The surface our nanobody covers is made of helices and the loops beside them, with hydrophobic side chains lying among acidic residues and lysines. It belongs to a phage tail assembly protein from Brucella, though our sequence may be just one domain of it.

Here is the target: MKTIQLDYPIEIDGKRIDALVLHRPKAKDMIAIGDHLPKIMALKDGDEDNAANMNADMFRAMVAFVGTLSDIGEVAAMELDFKDLIKGVEEATEVLGEPEASDGEEKTGA

And here is the starting nanobody: QVQLVESGGGLVQPGRSLRLSCAASGYISGISGRAWYRQAPGKQRELVASIRLFGITDYADSVKGRFTISRDNGKNTVYLQMNSLKPEDTAVYYCNVGSERYWGQGTQVTVSS

Here is the predicted structure of the unmutated complex.
Amino acid sequence: MKTIQLDYPIEIDGKRIDALVLHRPKAKDMIAIGDHLPKIMALKDGDEDNAANMNADMFRAMVAFVGTLSDIGEVAAMELDFKDLIKGVEEATEVLGEPEASDGEEKTGA
Amino acid sequence: QVQLVESGGGLVQPGRSLRLSCAASGYISGISGRAWYRQAPGKQRELVASIRLFGITDYADSVKGRFTISRDNGKNTVYLQMNSLKPEDTAVYYCNVGSERYWGQGTQVTVSS
């Protein structure tokens, strides 16, 4: 699990949410986000200035992705500040791609 | 495999500017964040600046308004413009990609009279 602090906490039903707790995906999570993954993975080519990707379909995919892979769910994820949503997308992508082997921060000593 | 090479460090007087560059070899996903960290002698490595998807940036409080992170995806390069340098900015600066996944070897910045 990985915890992300929100720069802009939100309030849902009188409860303050100031962090996202990301979890390893279960099969149900992958089913829930499966139609969204191609859109998210298209961002892999590194064009953060790509205006074509700044559209409602992309942002819906991001909300589904972050909401499903976090403890807050999609309803709360709709309320995230855009900066925090982007943070969530990047970190959730790292969780999907990384095995939880014996972790050590890799220290190169260079 | 991604290799990161920093350049642009050096010795400068207080109040001057430096521009650090970090060139990457290999493929870097647009989703992966880029960042600069620094480590002064006897201190822990700390985040200085990061840049994410859609140009979203974060800065350490101690450098806000003085340092600017930017990137050029066409050259696979990330930059740190450091203005109004202070002696407390003296450190080895490290380029980072992918939430601490890939690191450069570091470039020394020394701010001294």

We judge binding from predicted complexes and how their interfaces rate, so neither structures nor outcomes are measured. Residues are numbered sequentially along each chain, with no antibody scheme. Each trial mutates the best design so far, which I'll call the incumbent.

We begin in CDR3 with S99R. The binder's Ser99 hydrogen-bonds to the target's Glu91. The variant's predicted binding parallels the incumbent's, so we keep serine. Arginine forms a salt bridge with Glu91 and lies against target Glu90, but the nanobody shifts and CDR2 loses contacts with that same Glu90. The gain and the loss plausibly cancel.

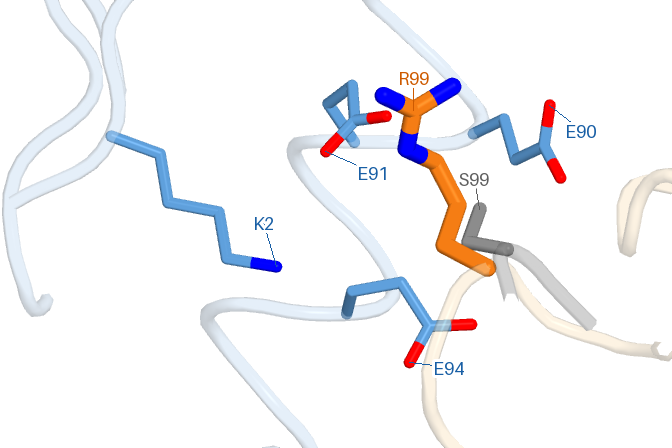
S99R beside target Glu90 and Glu91, with the old side chain gray, the new one orange and target residues blue. Throughout, dashed lines are the polar contacts of just the one model drawn; the description keeps to bonds found in a majority of the models.

Over in CDR1, I31A shortens an isoleucine that rests on the target's Leu43 and Thr93. With I31A in place, predicted binding stays about level, and the incumbent stands. Alanine still reaches Thr93 but gives up Leu43, while the binder's Arg101 picks up target Glu98. Isoleucine's full bulk seems dispensable here.

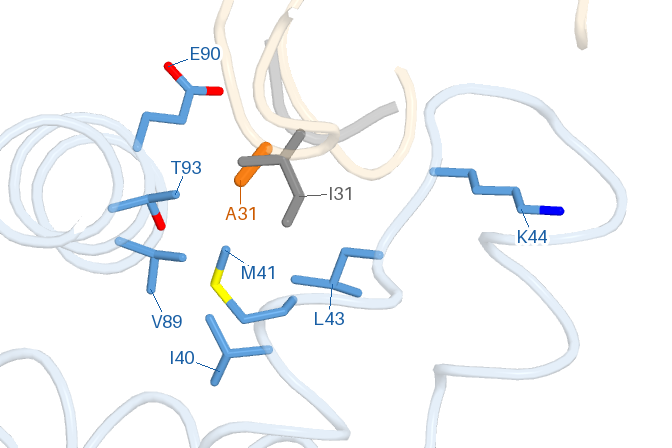
I31A among target residues including Leu43, Val89 and Thr93.

In the same loop, G33S replaces a glycine that only grazes the target's Glu90. When G33S is applied, contact with the target is predicted to strengthen, and we carry it forward. Serine hydrogen-bonds to Glu90 through both backbone and side chain. Some CDR2 contacts with that glutamate go, but the binder's Ile31 now reaches target Val89, and its Phe54 reaches target Phe59. A small hydrogen-bond donor probably suits this acidic spot.

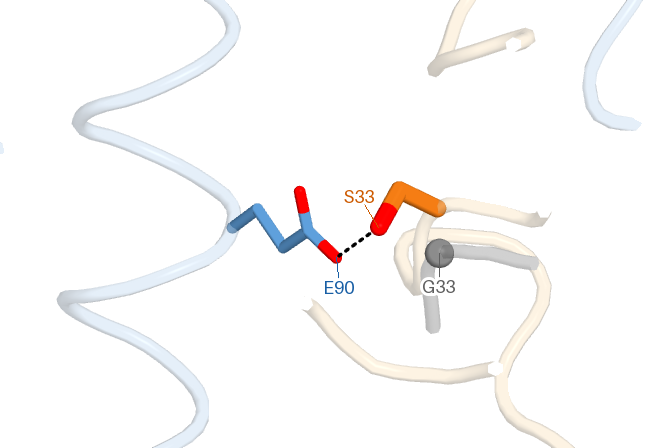
G33S next to target Glu90.

The next trial combines I31P in CDR1 with L53Y, G55D and I56L in CDR2. Going in, Ile31 touches the target's Leu43, Lys44, Val89, Glu90 and Thr93. Leu53 rests on target Leu43, the Gly55 backbone hydrogen-bonds to target Asp49, and Ile56 just brushes target Lys83 and Ile86. This variant is a keeper, predicted to bind better, and all four mutations enter the incumbent.

The nanobody settles into a different position. Pro31 sits on target Leu43 and Val89, and Leu56 now lies against target Lys83 and Ile86. Tyr53 spreads across target Leu43, Lys44 and Glu48, hydrogen-bonding to the Lys44 backbone and, through its own backbone, to Glu90. Asp55 lands near target Glu48, a like charge. Elsewhere, CDR1 trades hydrogen bonds with target Lys44 and Asp45 for bonds to the Met41 backbone and a salt bridge to Asp45. Fuller packing by CDR2 may outweigh the repulsion, but we can't credit any one mutation.

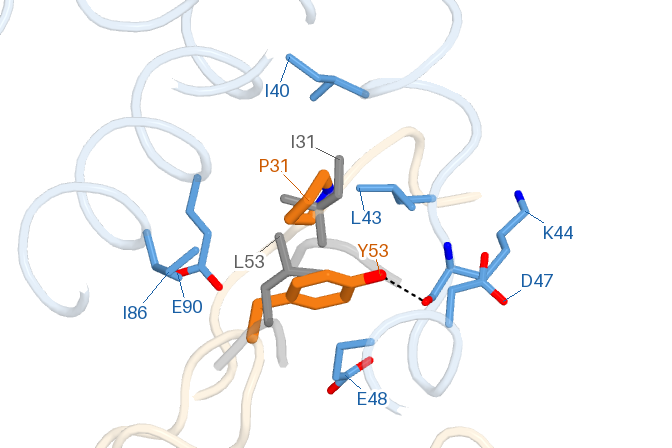
I31P and L53Y with target residues including Leu43, Lys44, Glu48 and Glu90.

Now take F54N, in CDR2. The binder's Phe54 nestles among the target's Met54, Phe59, Phe82 and Ile86, and it also touches target Glu48, to which its backbone hydrogen-bonds. In predicted binding, the variant underperforms the incumbent by a wide margin. No reliable bound arrangement emerges, so I have no new contacts to describe. Presumably a small, polar amide is a poor substitute for a ring in such a hydrophobic patch.

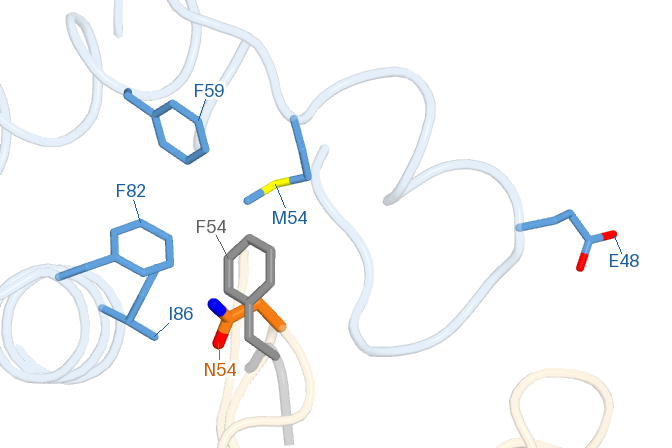
F54N with target Glu48, Met54, Phe59, Phe82 and Ile86.

What about F54W, which offers that same patch a larger ring? With tryptophan in place, predicted binding falls, though less steeply. It keeps phenylalanine's partners and even adds a hydrogen bond to the backbone of target Glu48, so the contacts don't explain the loss. Perhaps the indole fits the space less comfortably.

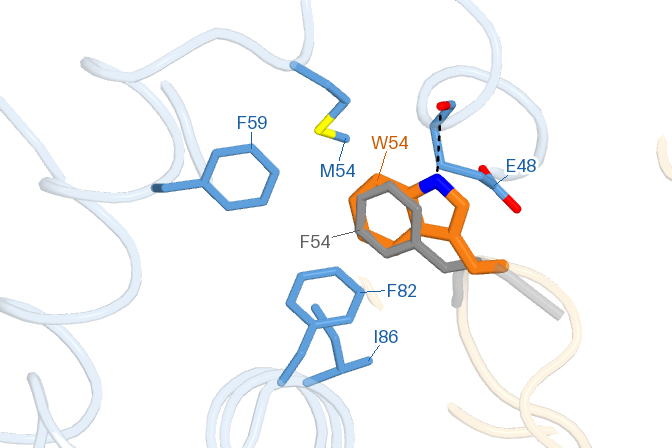
F54W with target Glu48, Met54, Phe59, Phe82 and Ile86.

F54G takes the side chain out of that patch altogether. When it is applied, the modelled association weakens greatly, and Phe54 stays. Glycine makes no lasting contact, and the neighbouring Tyr53 loses its hydrogen bond to target Lys44. Taken together, these substitutions suggest that the phenyl ring anchors CDR2.

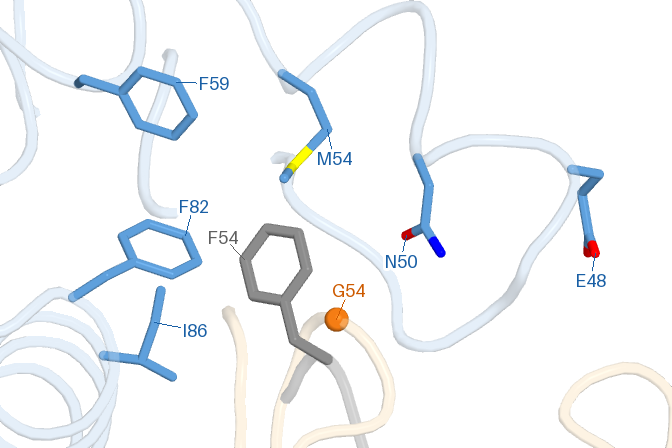
F54G with target residues including Met54, Phe59, Phe82 and Ile86.

Next come S29R, P31S, F54L and Y102F together. Ser29 hydrogen-bonds to the backbone of target Met41, Pro31 rests on target Leu43 and Val89, Phe54 fills its hydrophobic patch, and Tyr102, in CDR3, has no regular partner. This variant is one to drop, predicted to bind far worse. It can't be placed on the target with confidence. Losing the phenyl ring is a reasonable suspect, but this trial doesn't separate that from the other changes.

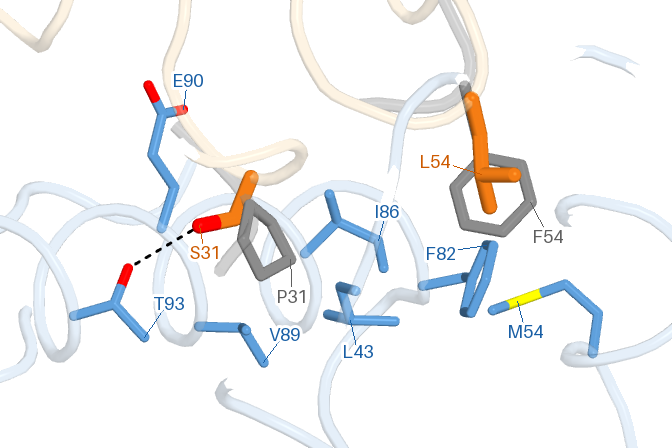
F54L and P31S with target residues including Leu43, Met54, Phe82, Ile86 and Val89.

We return to the binder's Ser99, still hydrogen-bonded to target Glu91, with S99W. The variant's computed binding falls far short of the incumbent's. Tryptophan lies against the target's Lys2, Glu91 and Glu94, but the hydrogen bond is gone. Since arginine is tolerated here in the starting design, size alone is an unlikely cause. More likely, the ring covers charged groups without giving them a polar partner.

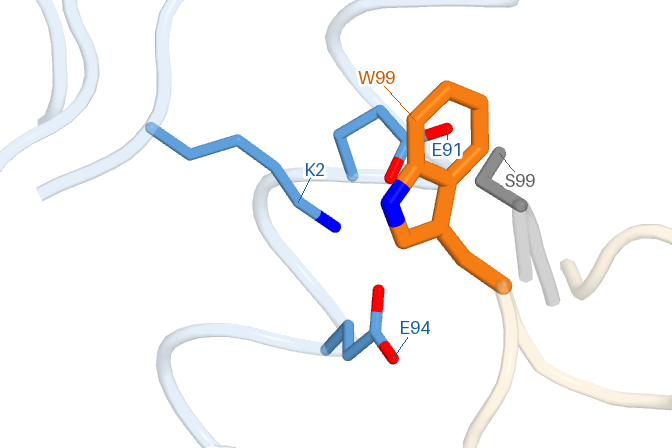
S99W with target Lys2, Glu91 and Glu94.

In CDR1, S32G removes a serine that hydrogen-bonds to the target's Glu94. With glycine in place, predicted binding falls sharply. The residue now only skims target Asp45 and Glu90, and the nanobody shifts, losing the Ser29 bond to target Met41, the Pro31 contact with target Val89 and the Arg52 salt bridge to target Glu91. Glycine may cost the loop both a polar contact and some rigidity.

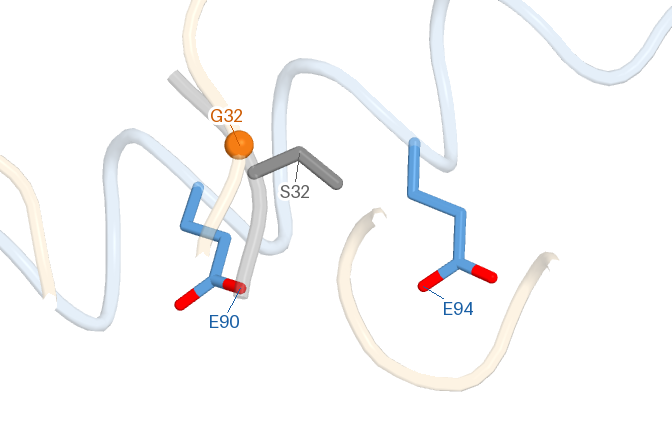
S32G with target Glu90 and Glu94.

R34K swaps one positive side chain for another in CDR1, where Arg34 forms a salt bridge with the target's Asp45. When R34K is applied, binding is expected to strengthen, and this becomes the incumbent. Lysine keeps the bridge, and the binder's Asp55 no longer sits close to target Glu48. Relief of that repulsion may be the benefit, since the contact at position 34 is of the same kind as before.

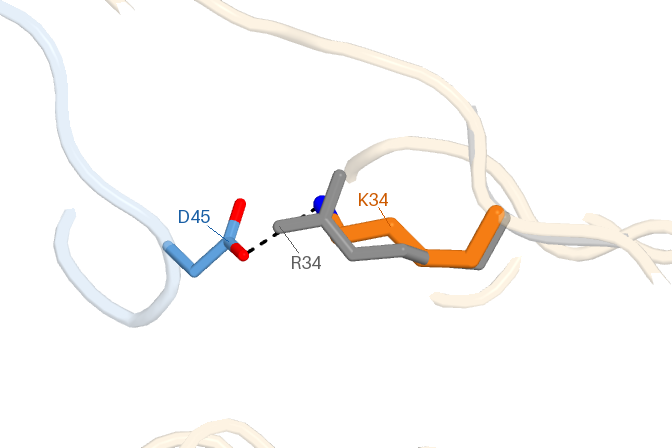
R34K next to target Asp45.

G30L adds a side chain to a CDR1 glycine that hydrogen-bonds, backbone to backbone, with the target's Met41. We drop this variant, as its predicted binding is far worse. Leucine touches target Met41 and Thr93, but the backbone bond disappears, as do the hydrogen bonds from its neighbours Ser29 and Pro31. Glycine probably lets this stretch approach the target more closely than leucine can.

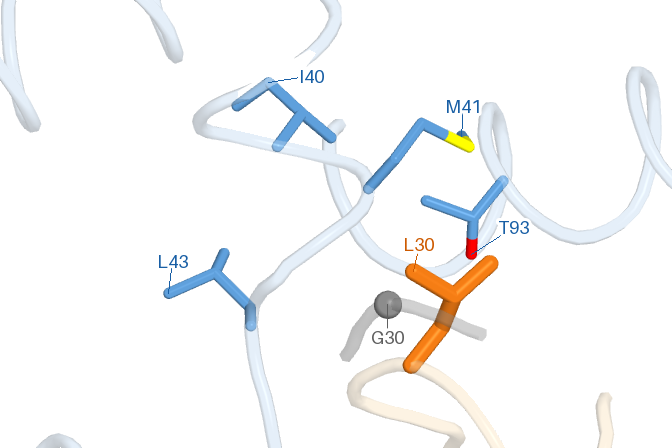
G30L with target Ile40, Met41, Leu43 and Thr93.

Now consider S32K. In the present incumbent, Ser32 makes only glancing contact with target Glu90 and Glu94. The variant's predicted binding roughly matches the incumbent's, so serine stays. Lysine gains a salt bridge to Glu94 and a hydrogen bond to target Thr93, while Pro31 comes off target Val89, which may offset them. Recalling the glycine result, I'd infer that this position benefits from a side chain, and that a short or a long polar one will do.

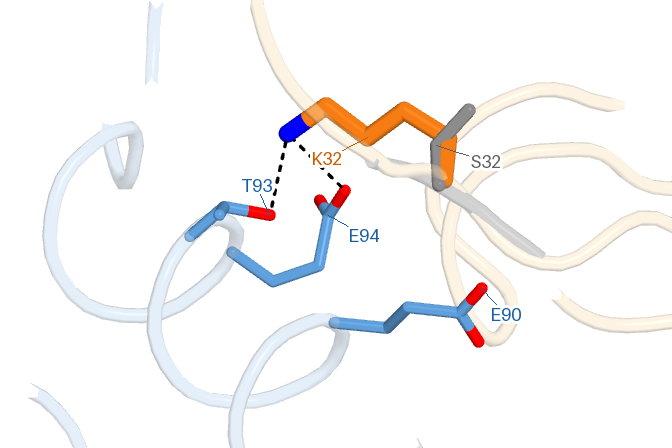
S32K with target Glu90, Thr93 and Glu94.

Y27H changes a CDR1 tyrosine that by now hardly reaches the target's Met41. With histidine in place, modelled binding holds about level, and the incumbent is unchanged. Histidine finds no consistent partner, and Ser29 loses its bond to the target's Met41 backbone. Position 27 looks peripheral, and that Ser29 bond, taken alone, appears expendable.

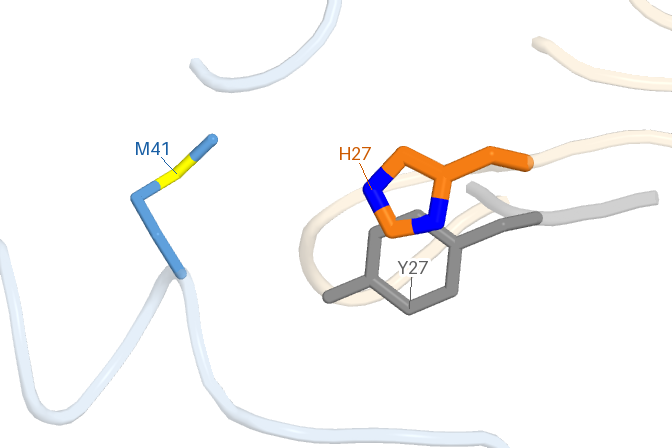
Y27H near target Met41.

R52D reverses a charge in CDR2. Arg52 lies along the target's Lys87 and Glu90 and forms salt bridges with Glu90 and Glu91. When R52D is applied, the hold on the target is predicted to weaken greatly. Aspartate touches target Ile86, the bridges are gone, and the nanobody moves, with CDR1 releasing target Met41 and bonding to Asp45 and Glu90. The likely cause is an acid placed where the target's glutamates favor a positive charge.

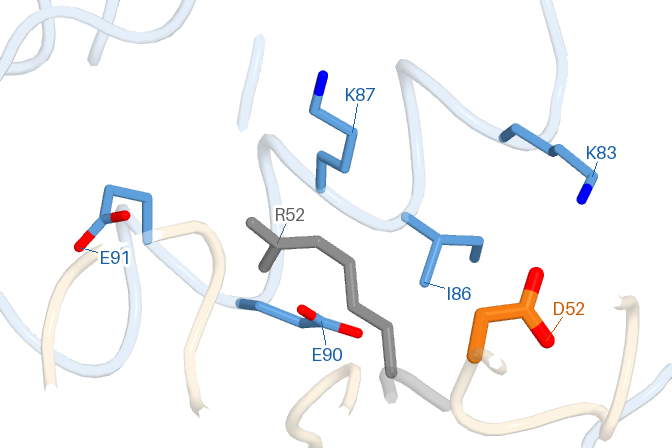
R52D with target Lys83, Ile86, Lys87, Glu90 and Glu91.

Further along CDR2, L56T replaces the leucine resting on the target's Lys83 and Ile86. This variant is a discard, with much poorer predicted binding. Threonine keeps Lys83 but loses Ile86, and the binder's Asp55 is again close to target Glu48. A new hydrogen bond from framework Asn73 to target Asp49 evidently doesn't compensate. Threonine is probably too short and polar to cover this part of the helix.

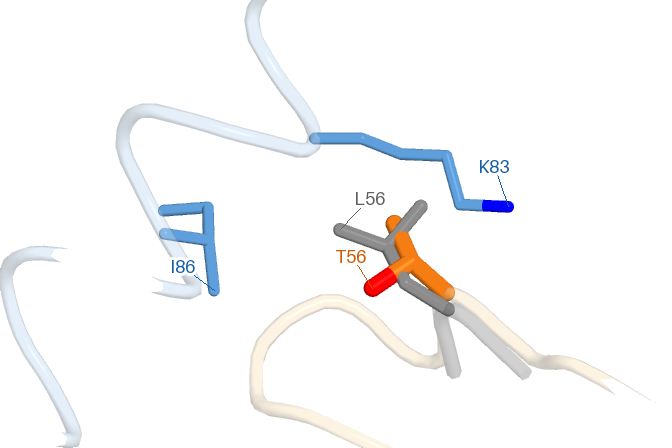
L56T with target Lys83 and Ile86.

Back in CDR1, we have P31Q. Pro31 now sits against the target's Ile40, Leu43 and Val89, with a backbone hydrogen bond to target Thr93. The variant's predicted binding trails far behind the incumbent's, and no dependable complex emerges to inspect. Isoleucine, alanine and proline have all been accommodated here, so a long polar side chain may be the problem, perhaps along with losing proline's restraint on the loop.

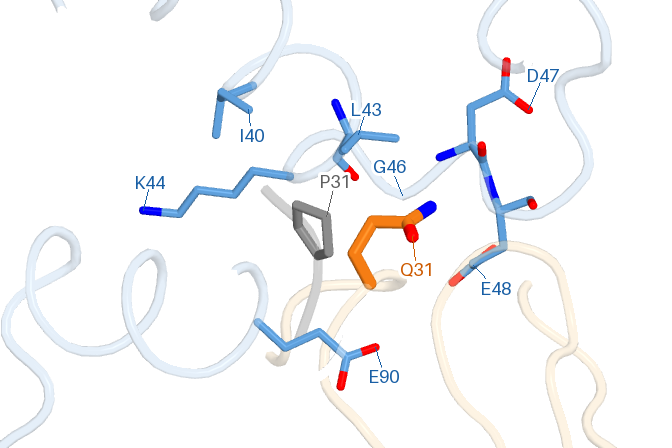
P31Q with target residues including Ile40, Leu43, Lys44 and Glu90.

That leaves, as our best design, the nanobody carrying I31P, G33S, R34K, L53Y, G55D and I56L. It is predicted to bind far better than the start, with moderate confidence in the modelled interface.

Here is its sequence: QVQLVESGGGLVQPGRSLRLSCAASGYISGPSSKAWYRQAPGKQRELVASIRYFDLTDYADSVKGRFTISRDNGKNTVYLQMNSLKPEDTAVYYCNVGSERYWGQGTQVTVSS

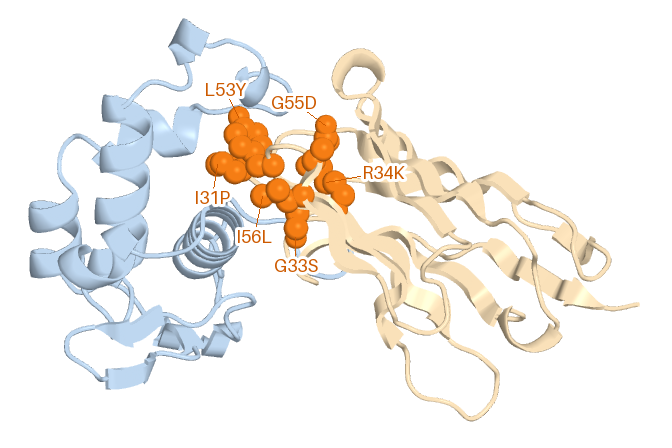
The whole final complex, with the target pale blue, the binder pale orange and side chains that differ from the start as orange spheres.

So what does this target want from a binder? The predictions favor a hydrophobic centre supplied by CDR2, with phenylalanine at 54 against the target's Met54, Phe59, Phe82 and Ile86, and leucine at 56 reaching target Lys83 and Ile86. Tyrosine at 53 and proline at 31 cover the area around target Leu43, although they arrive in a group and their separate benefits are uncertain. In CDR1, the models also favor glycine at 30 for a close backbone approach, a polar side chain at 32 and serine at 33.

Around that centre, the predictions favor positive charges facing the target's acids: arginine at 52 for Glu90 and Glu91, and lysine at 34 for Asp45. The binder's Arg71 and Arg101 also form salt bridges, though no trial tests them. The changes they disfavor are shrinking or enlarging the ring at 54, an acid at 52, leucine at 30, glycine at 32, tryptophan at 99, and polar residues such as glutamine at 31 or threonine at 56. And in these models, an added contact is no promise of better binding, especially when it displaces contacts the binder already has.